The target is a cyclophilin-like fold protein from Furfurilactobacillus, possibly a single domain of it: MLIMLSDTLTGSANQQSSNSNIVVQIGRQRFKATLNDSVAARNLQRKLPMSVKFCNSPGFEEKIADLKQPLRISGMTAGGNPDVGSIAYWSPDQRLVFYWGNVGYYQGIHIIGHFDGNKFRKTVQHLGPKQTVTIRATK

The starting design is a 68-residue minibinder: SEELRKALLSFIRRGEAFAERQGYDPNSVSKDDARISRFYHVVRRYRAGLMTDEELAYYAEKLEPFIQ

The two are predicted to dock like this:
Amino acid sequence: MLIMLSDTLTGSANQQSSNSNIVVQIGRQRFKATLNDSVAARNLQRKLPMSVKFCNSPGFEEKIADLKQPLRISGMTAGGNPDVGSIAYWSPDQRLVFYWGNVGYYQGIHIIGHFDGNKFRKTVQHLGPKQTVTIRATK
Amino acid sequence: SEELRKALLSFIRRGEAFAERQGYDPNSVSKDDARISRFYHVVRRYRAGLMTDEELAYYAEKLEPFIQ
């Protein structure tokens, strides 16, 4: 009986640290998202709540916001391949990135989470220049 | 305009030459290599017709100090 509890506890420990839920508020709308368990995602989580201003990224299906402090990227891969709804960190310029389309593999992009579902897309695509977005953890 | 296109072609040539001299590593987490990767992606999208001259000019302004 005690042997089976030991196996269960070992397996469960890794799963409990794997993700966290956040809310992205844009104007009056609130969108759920999930941060992954990467070092950059955990570093961002510790800085929540935050408000950041988003700007256009001309010619790309992405919206960008400057962070006041860099995120940690130690041990992460050189880049990532974001999809529609990815949330990422652009390490060269310390930017948070929301993707509303597919842009392909990017060296310097570190995927840190994803919007839940697809309700975010129109709102993110139409984020005005310098529009403030609030990000907070959920309980 | 034709003047803008000539300036953009010059930017592309200088950026490609800089990338060759730099010894680009596509597997690095270095900021310099990531910026070179971004330059290549911008140029690829522009050549594919997915980016206007004005949009390329925006990136040329941002990347110009880097490709010195």

The site is built mostly from target loops: one running from Asn56 to Glu61, another from Ile73 to Ala78, the Pro92–Asp93 pair, and the stretch from Asn102 to Gly108. Trp90 and His110 contribute from strands. The binder lays its second helix across this surface, flanked by the preceding loop near target Gln107 and by its third helix at target Pro58. All structures and outcomes here are model predictions, and none has been checked by experiment. Each candidate is made from the current lead and judged against it, beginning with the starting design.

The first candidate carries A34H, and the predicted effect is strongly negative. Binder Ala34, in the second helix, fits against target Pro92 and Gln107. With histidine there, the model cannot place the binder with confidence. A reasonable inference is that the space suits a methyl group but cannot take an imidazole ring.

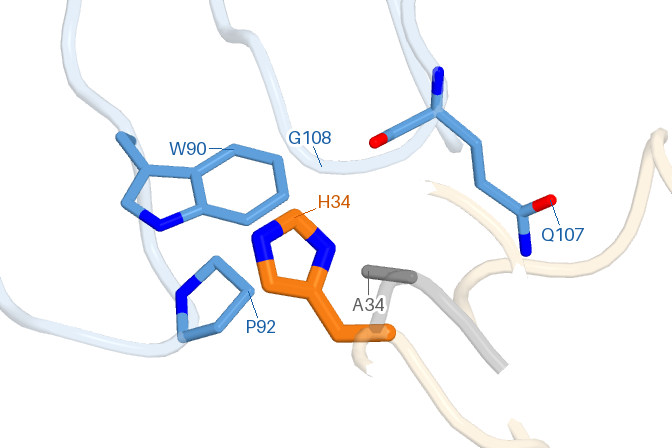
A34H laid onto the earlier design's pose near target Trp90, Pro92 and Gln107, with the old side chain gray, the new one orange and target residues blue. Each close-up shows one of several predicted models, with close polar atoms joined by dashes; a bond that most other predictions lack is treated as absent in the text.

N27F, S28Q and K31R together give a predicted loss. Originally, binder Ser28 makes a backbone hydrogen bond with target Gln107, Lys31 rests on target Pro92, and Asn27 only grazes the surface. None of the replacements keeps a stable contact. Binder Tyr24 and Asp25 also lose their hydrogen bonds to Gln107, although Val29 now leans on it. The binder loop seems to have shifted, but we cannot say which edit is responsible.

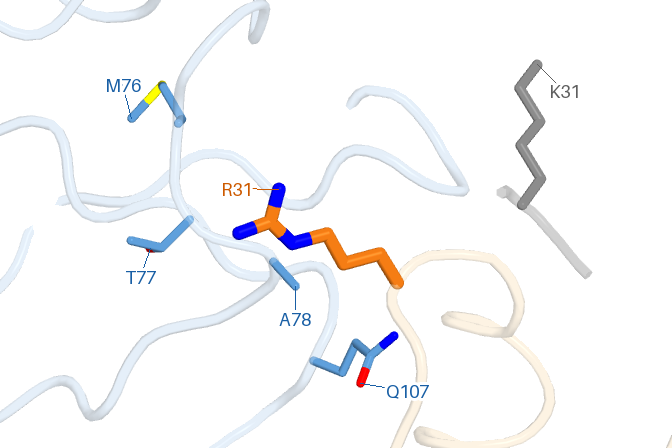
K31R, with the old binder laid onto the new pose, near target Met76, Thr77, Ala78 and Gln107.

Combining D33S, A34Y and Y58I brings a large predicted loss, with no reliable placement on the target. Binder Asp33 was only brushing target Gln107, while Tyr58 lay against target Pro58. Since histidine alone was disruptive at binder position 34, the still larger tyrosine is the natural suspect, though the other edits may contribute.

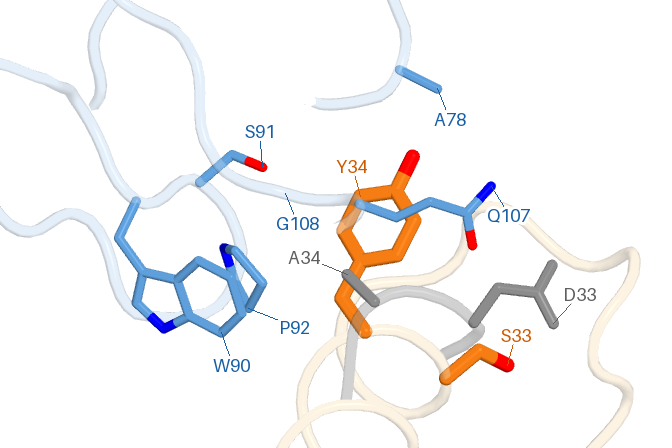
A34Y and D33S near target Trp90, Pro92, Gln107 and Gly108.

Y59Q, in the third helix, produces a large predicted gain. Binder Tyr59 hydrogen-bonds to target Ser57 and the backbone of Pro58, and its ring presses on Pro58 and Phe60. Glutamine preserves the hydrogen bonds and the Phe60 contact while giving up the packing on Pro58. Elsewhere, binder Tyr24 loses its bond to target Gln107, and Val29 eases away from target Ala78. These contacts do not explain the gain, but perhaps a slimmer, flexible polar side chain fits this loop more comfortably. The candidate becomes the current lead.

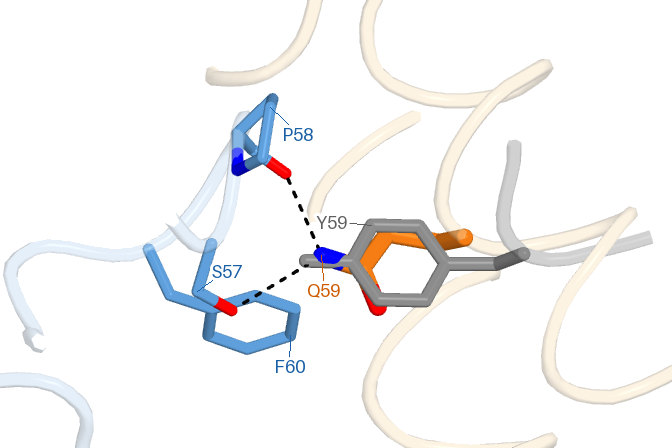
Y59Q beside target Ser57, Pro58 and Phe60.

For V29L with E55Q, the predicted effect is positive. Binder Val29 lightly touches target Ile73 and the Met76–Ala78 stretch, and the longer leucine extends that light contact to His110. Binder Gln55 sits on target Pro58 and Gly59 just as the glutamate did. Nearby, binder Ala34 picks up target Trp90, while Arg38 loses target Tyr106 and His41 loses target Phe60. This comparison cannot separate the edits, and both go forward in the current lead.

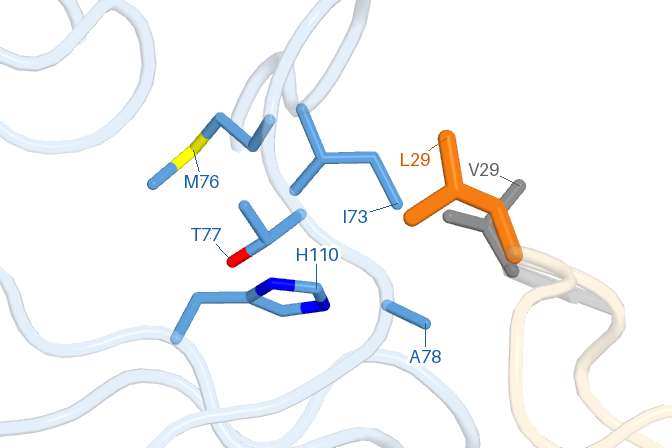
V29L near target Ile73, Met76, Thr77, Ala78 and His110.

With Y24V, A34E and Q59Y, the predicted effect is strongly negative, and the model finds no dependable complex. Binder Tyr24 had only a marginal contact with target Gln107, but the other edits are each suspect. Glutamate puts bulk and charge where binder Ala34 nestles among target Trp90, Pro92 and Gln107, and tyrosine at binder position 59 reverses the earlier gain.

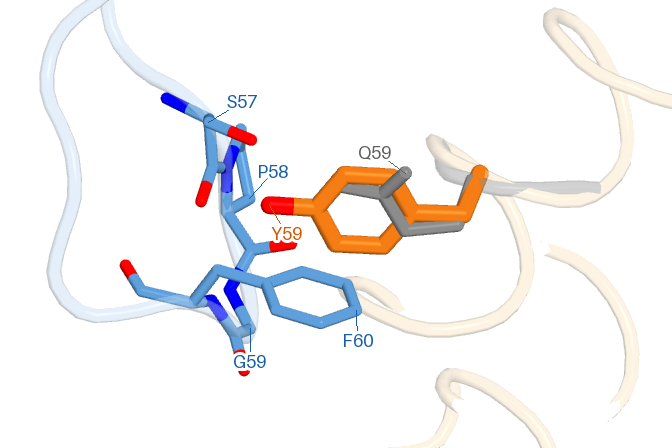
Q59Y laid onto the earlier design's pose beside target Ser57, Pro58, Gly59 and Phe60.

A large predicted loss follows N27V, S28N and R38D, again without a trustworthy pose. Binder Arg38 lies across target Phe60 and Trp90 and forms a salt bridge with target Glu62. Aspartate is too short to cover those rings and brings a negative charge toward the glutamate. That is a plausible cause, but the loop edits could also disturb the backbone hydrogen bond from binder Ser28 to target Gln107.

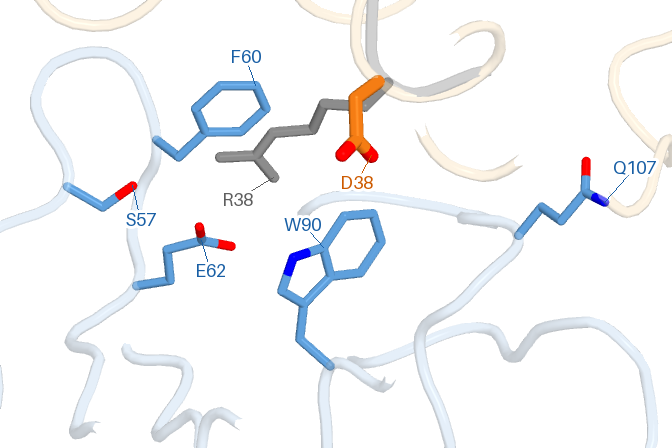
R38D laid onto the earlier design's pose among target Phe60, Glu62 and Trp90.

R35E on its own yields a large predicted loss. Binder Arg35, in the second helix, packs against target Pro92, hydrogen-bonds to its backbone and pairs with target Asp93. After the charge reversal, the binder has no convincing position on the target. Repulsion between the new glutamate and Asp93 is the likely reason.

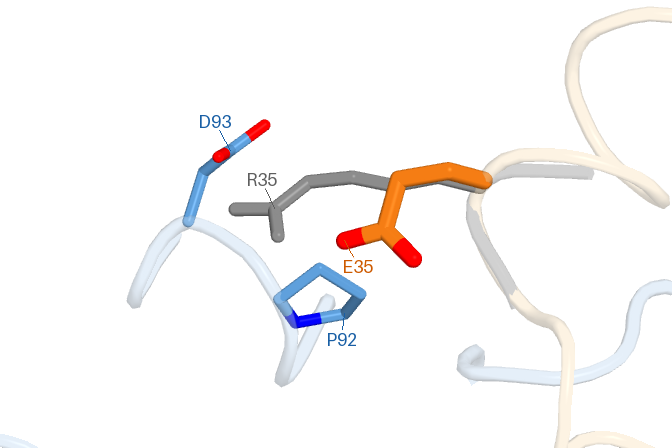
R35E laid onto the earlier design's pose next to target Pro92 and Asp93.

The predicted effect of Q59F is strongly negative. Phenylalanine packs against target Pro58 and Phe60, but cannot make the hydrogen bonds that binder Gln59 offered Ser57 and the Pro58 backbone. Binder Met51 and Gln55 also lose contact with target Gly59, and new contacts elsewhere do not compensate. Recall that tyrosine made those hydrogen bonds and still fared worse than glutamine. The position therefore seems to dislike an aromatic ring, beyond any need for polarity.

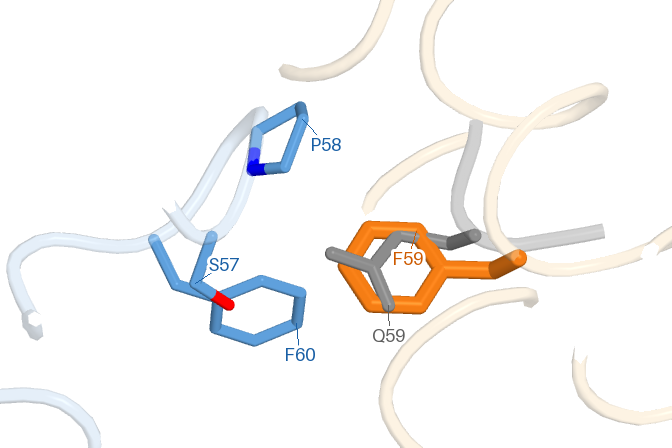
Q59F beside target Ser57, Pro58 and Phe60.

Q55E leaves the prediction essentially unchanged, and the current lead stays. Either side chain rests on target Pro58 and Gly59. Binder Arg38 regains target Tyr106 and His41 bonds to the backbone of target Val103, with no net benefit. Because this edit undoes half of the V29L and E55Q pair at no cost, the leucine probably supplied that gain.

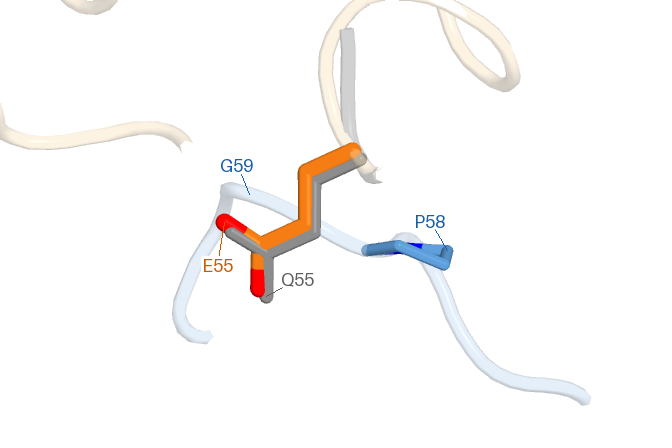
Q55E against target Pro58 and Gly59.

Pairing Y24F with Q55E is also neutral in the prediction, so neither edit is kept. Binder position 24 skims target Gln107 with or without its hydroxyl, and position 55 holds the same contacts. Binder His41 trades a hydrogen bond to the backbone of target Tyr105 for one to Val103. The Tyr24 hydroxyl appears dispensable.

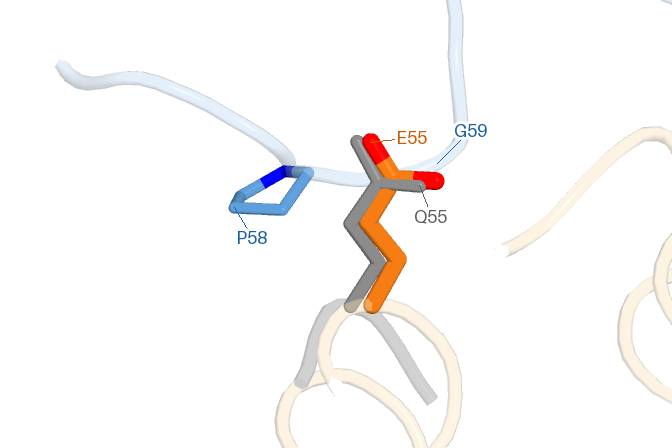
Q55E, from the candidate that also carries Y24F, against target Pro58 and Gly59.

L29F, D33L and M51L add up to a large predicted loss. Binder Phe29 packs more fully than leucine against target Met76, Thr77, Ala78 and His110, while Leu33, like the aspartate, hardly reaches target Gln107. At the other end of the interface, binder Leu51 keeps target Gly59 but lacks methionine's contact with Phe60, and Gln55 slips off Gly59. No edit can be singled out, but notice that closer packing at one spot does not guarantee a better design.

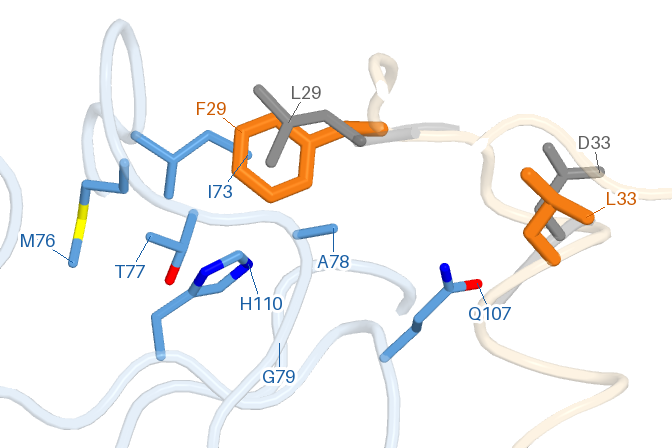
L29F and D33L near target Met76, Thr77, Ala78, Gln107 and His110.

For R38M with Q55L, the predicted effect is strongly negative. Binder Met38 covers target Phe60, Trp90 and Tyr106, but cannot form arginine's salt bridge to Glu62. Binder Leu55 retains the contacts with target Pro58 and Gly59. Packing loosens around them: binder Ala34 leaves target Trp90, Val42 leaves Phe60, and Met51 leaves Gly59. Either edit might underlie this less snug fit.

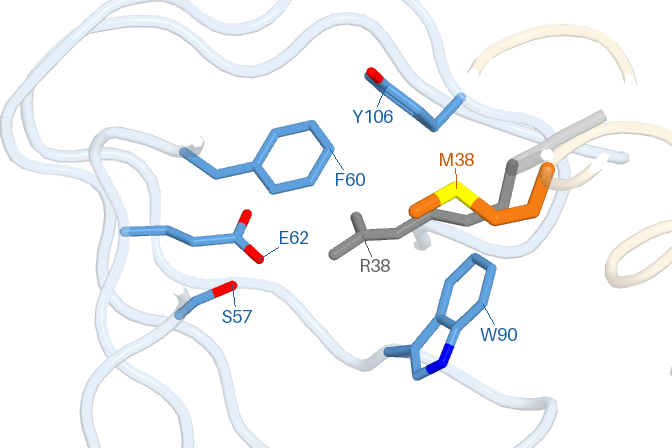
R38M among target Phe60, Glu62, Trp90 and Tyr106.

Y24V and R35M bring neither a predicted gain nor a loss, and are not carried forward. Binder Val24 remains at the fringe of target Gln107. Binder Met35 still lies on target Pro92, without the backbone hydrogen bond or the salt bridge to Asp93, while Ser37 and Arg38 find new hydrogen bonds to the target. Compare this with R35E: losing the positive charge seems tolerable, whereas introducing a negative one does not.

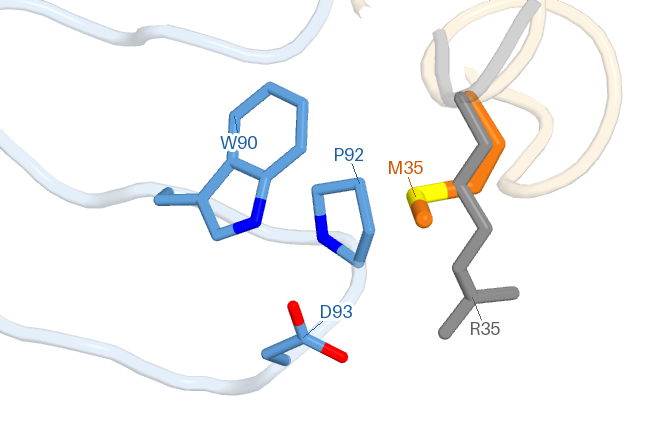
R35M near target Trp90, Pro92 and Asp93.

Y24F, R38F and Y40L deliver a predicted gain. Binder Phe38 gives up the salt bridge to target Glu62 and sits among the rings of Phe60, Trp90 and Tyr106. Binder Ser37 gains a hydrogen bond to target Gln107, and His41 engages Phe60 and the Val103 backbone, although Ala34 loses Trp90 and Met51 loses Phe60. Y24F looked neutral earlier, and binder position 40 has no lasting target contact, so R38F is the likeliest contributor, though it is not isolated. Methionine reached the same rings in a candidate that lost, which hints that a flat, rigid side chain fits them better. All three edits enter the current lead.

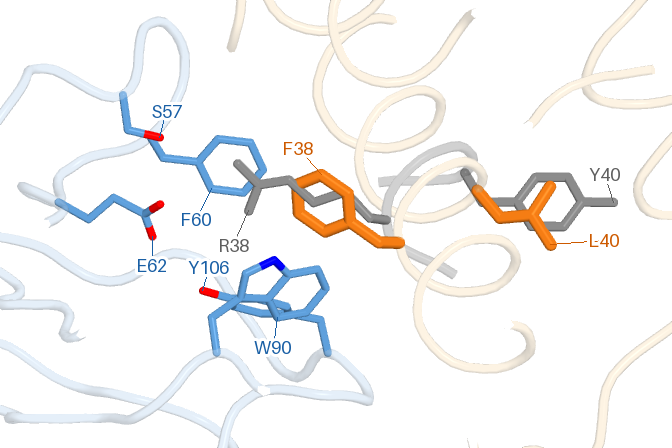
R38F and Y40L, with target Phe60, Glu62, Trp90 and Tyr106.

With R45Q and Y58F, the predicted effect is negative. Binder Arg45 hydrogen-bonds to the backbone of target Gly59, packs on Phe60 and Val103, and forms a salt bridge with Glu61. The shorter, neutral glutamine merely brushes Phe60 and Tyr106. Binder Phe58 keeps tyrosine's contact with target Pro58, so the missing arginine is the more probable cause. Binder Lys62 also ends up near target Arg95, an unfavorable meeting of like charges.

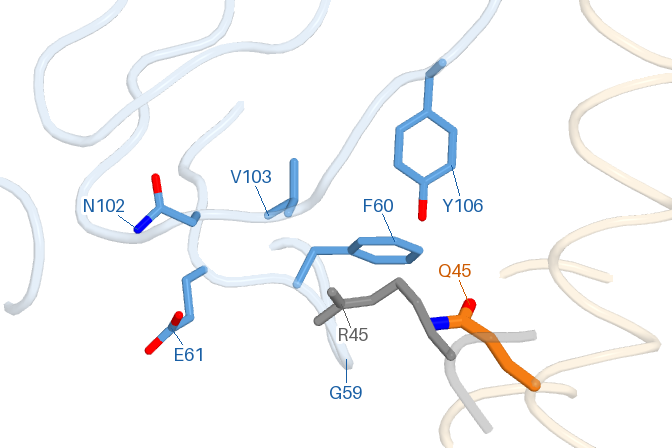
R45Q near target Gly59, Phe60, Glu61, Val103 and Tyr106.

The best design overall carries Y24F, V29L, R38F, Y40L, E55Q and Y59Q, a large predicted gain over the start with a confidently modelled interface: SEELRKALLSFIRRGEAFAERQGFDPNSLSKDDARISFFLHVVRRYRAGLMTDEQLAYQAEKLEPFIQ

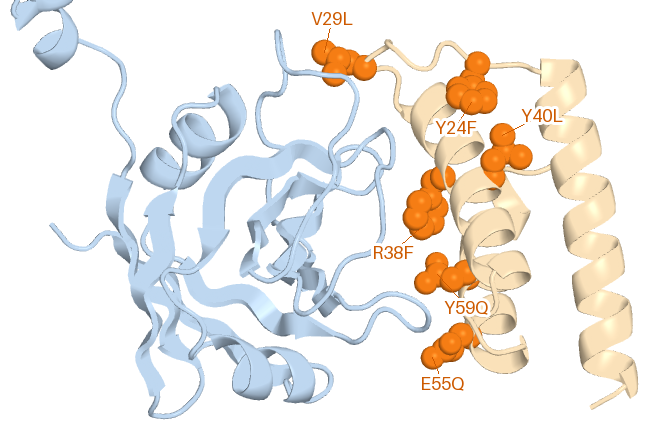
The whole final complex, with the target pale blue, the binder pale orange and side chains that differ from the start as orange spheres.

What does this target want from a binder? The predictions favor a second helix that covers the target's aromatic patch of Phe60, Trp90 and Tyr106, with phenylalanine at binder position 38 supported by His41 and Val42. They favor a small residue at position 34, where every larger replacement came with a loss of the pose. Arginine suits binder position 45, facing target Glu61, and position 35, facing target Asp93, although methionine appears acceptable at 35.

Around this core, the predictions favor glutamine at binder position 59 against the target's Pro58–Phe60 loop, leucine at 29 near target Ile73, and a binder loop whose Asp25 and Ser28 keep their backbone hydrogen bonds to target Gln107. Binder position 24 seems permissive, and 55 accepts glutamine or glutamate. The things to avoid are bulk at 34, aromatic rings at 59, and negative charge at 35 and probably 38.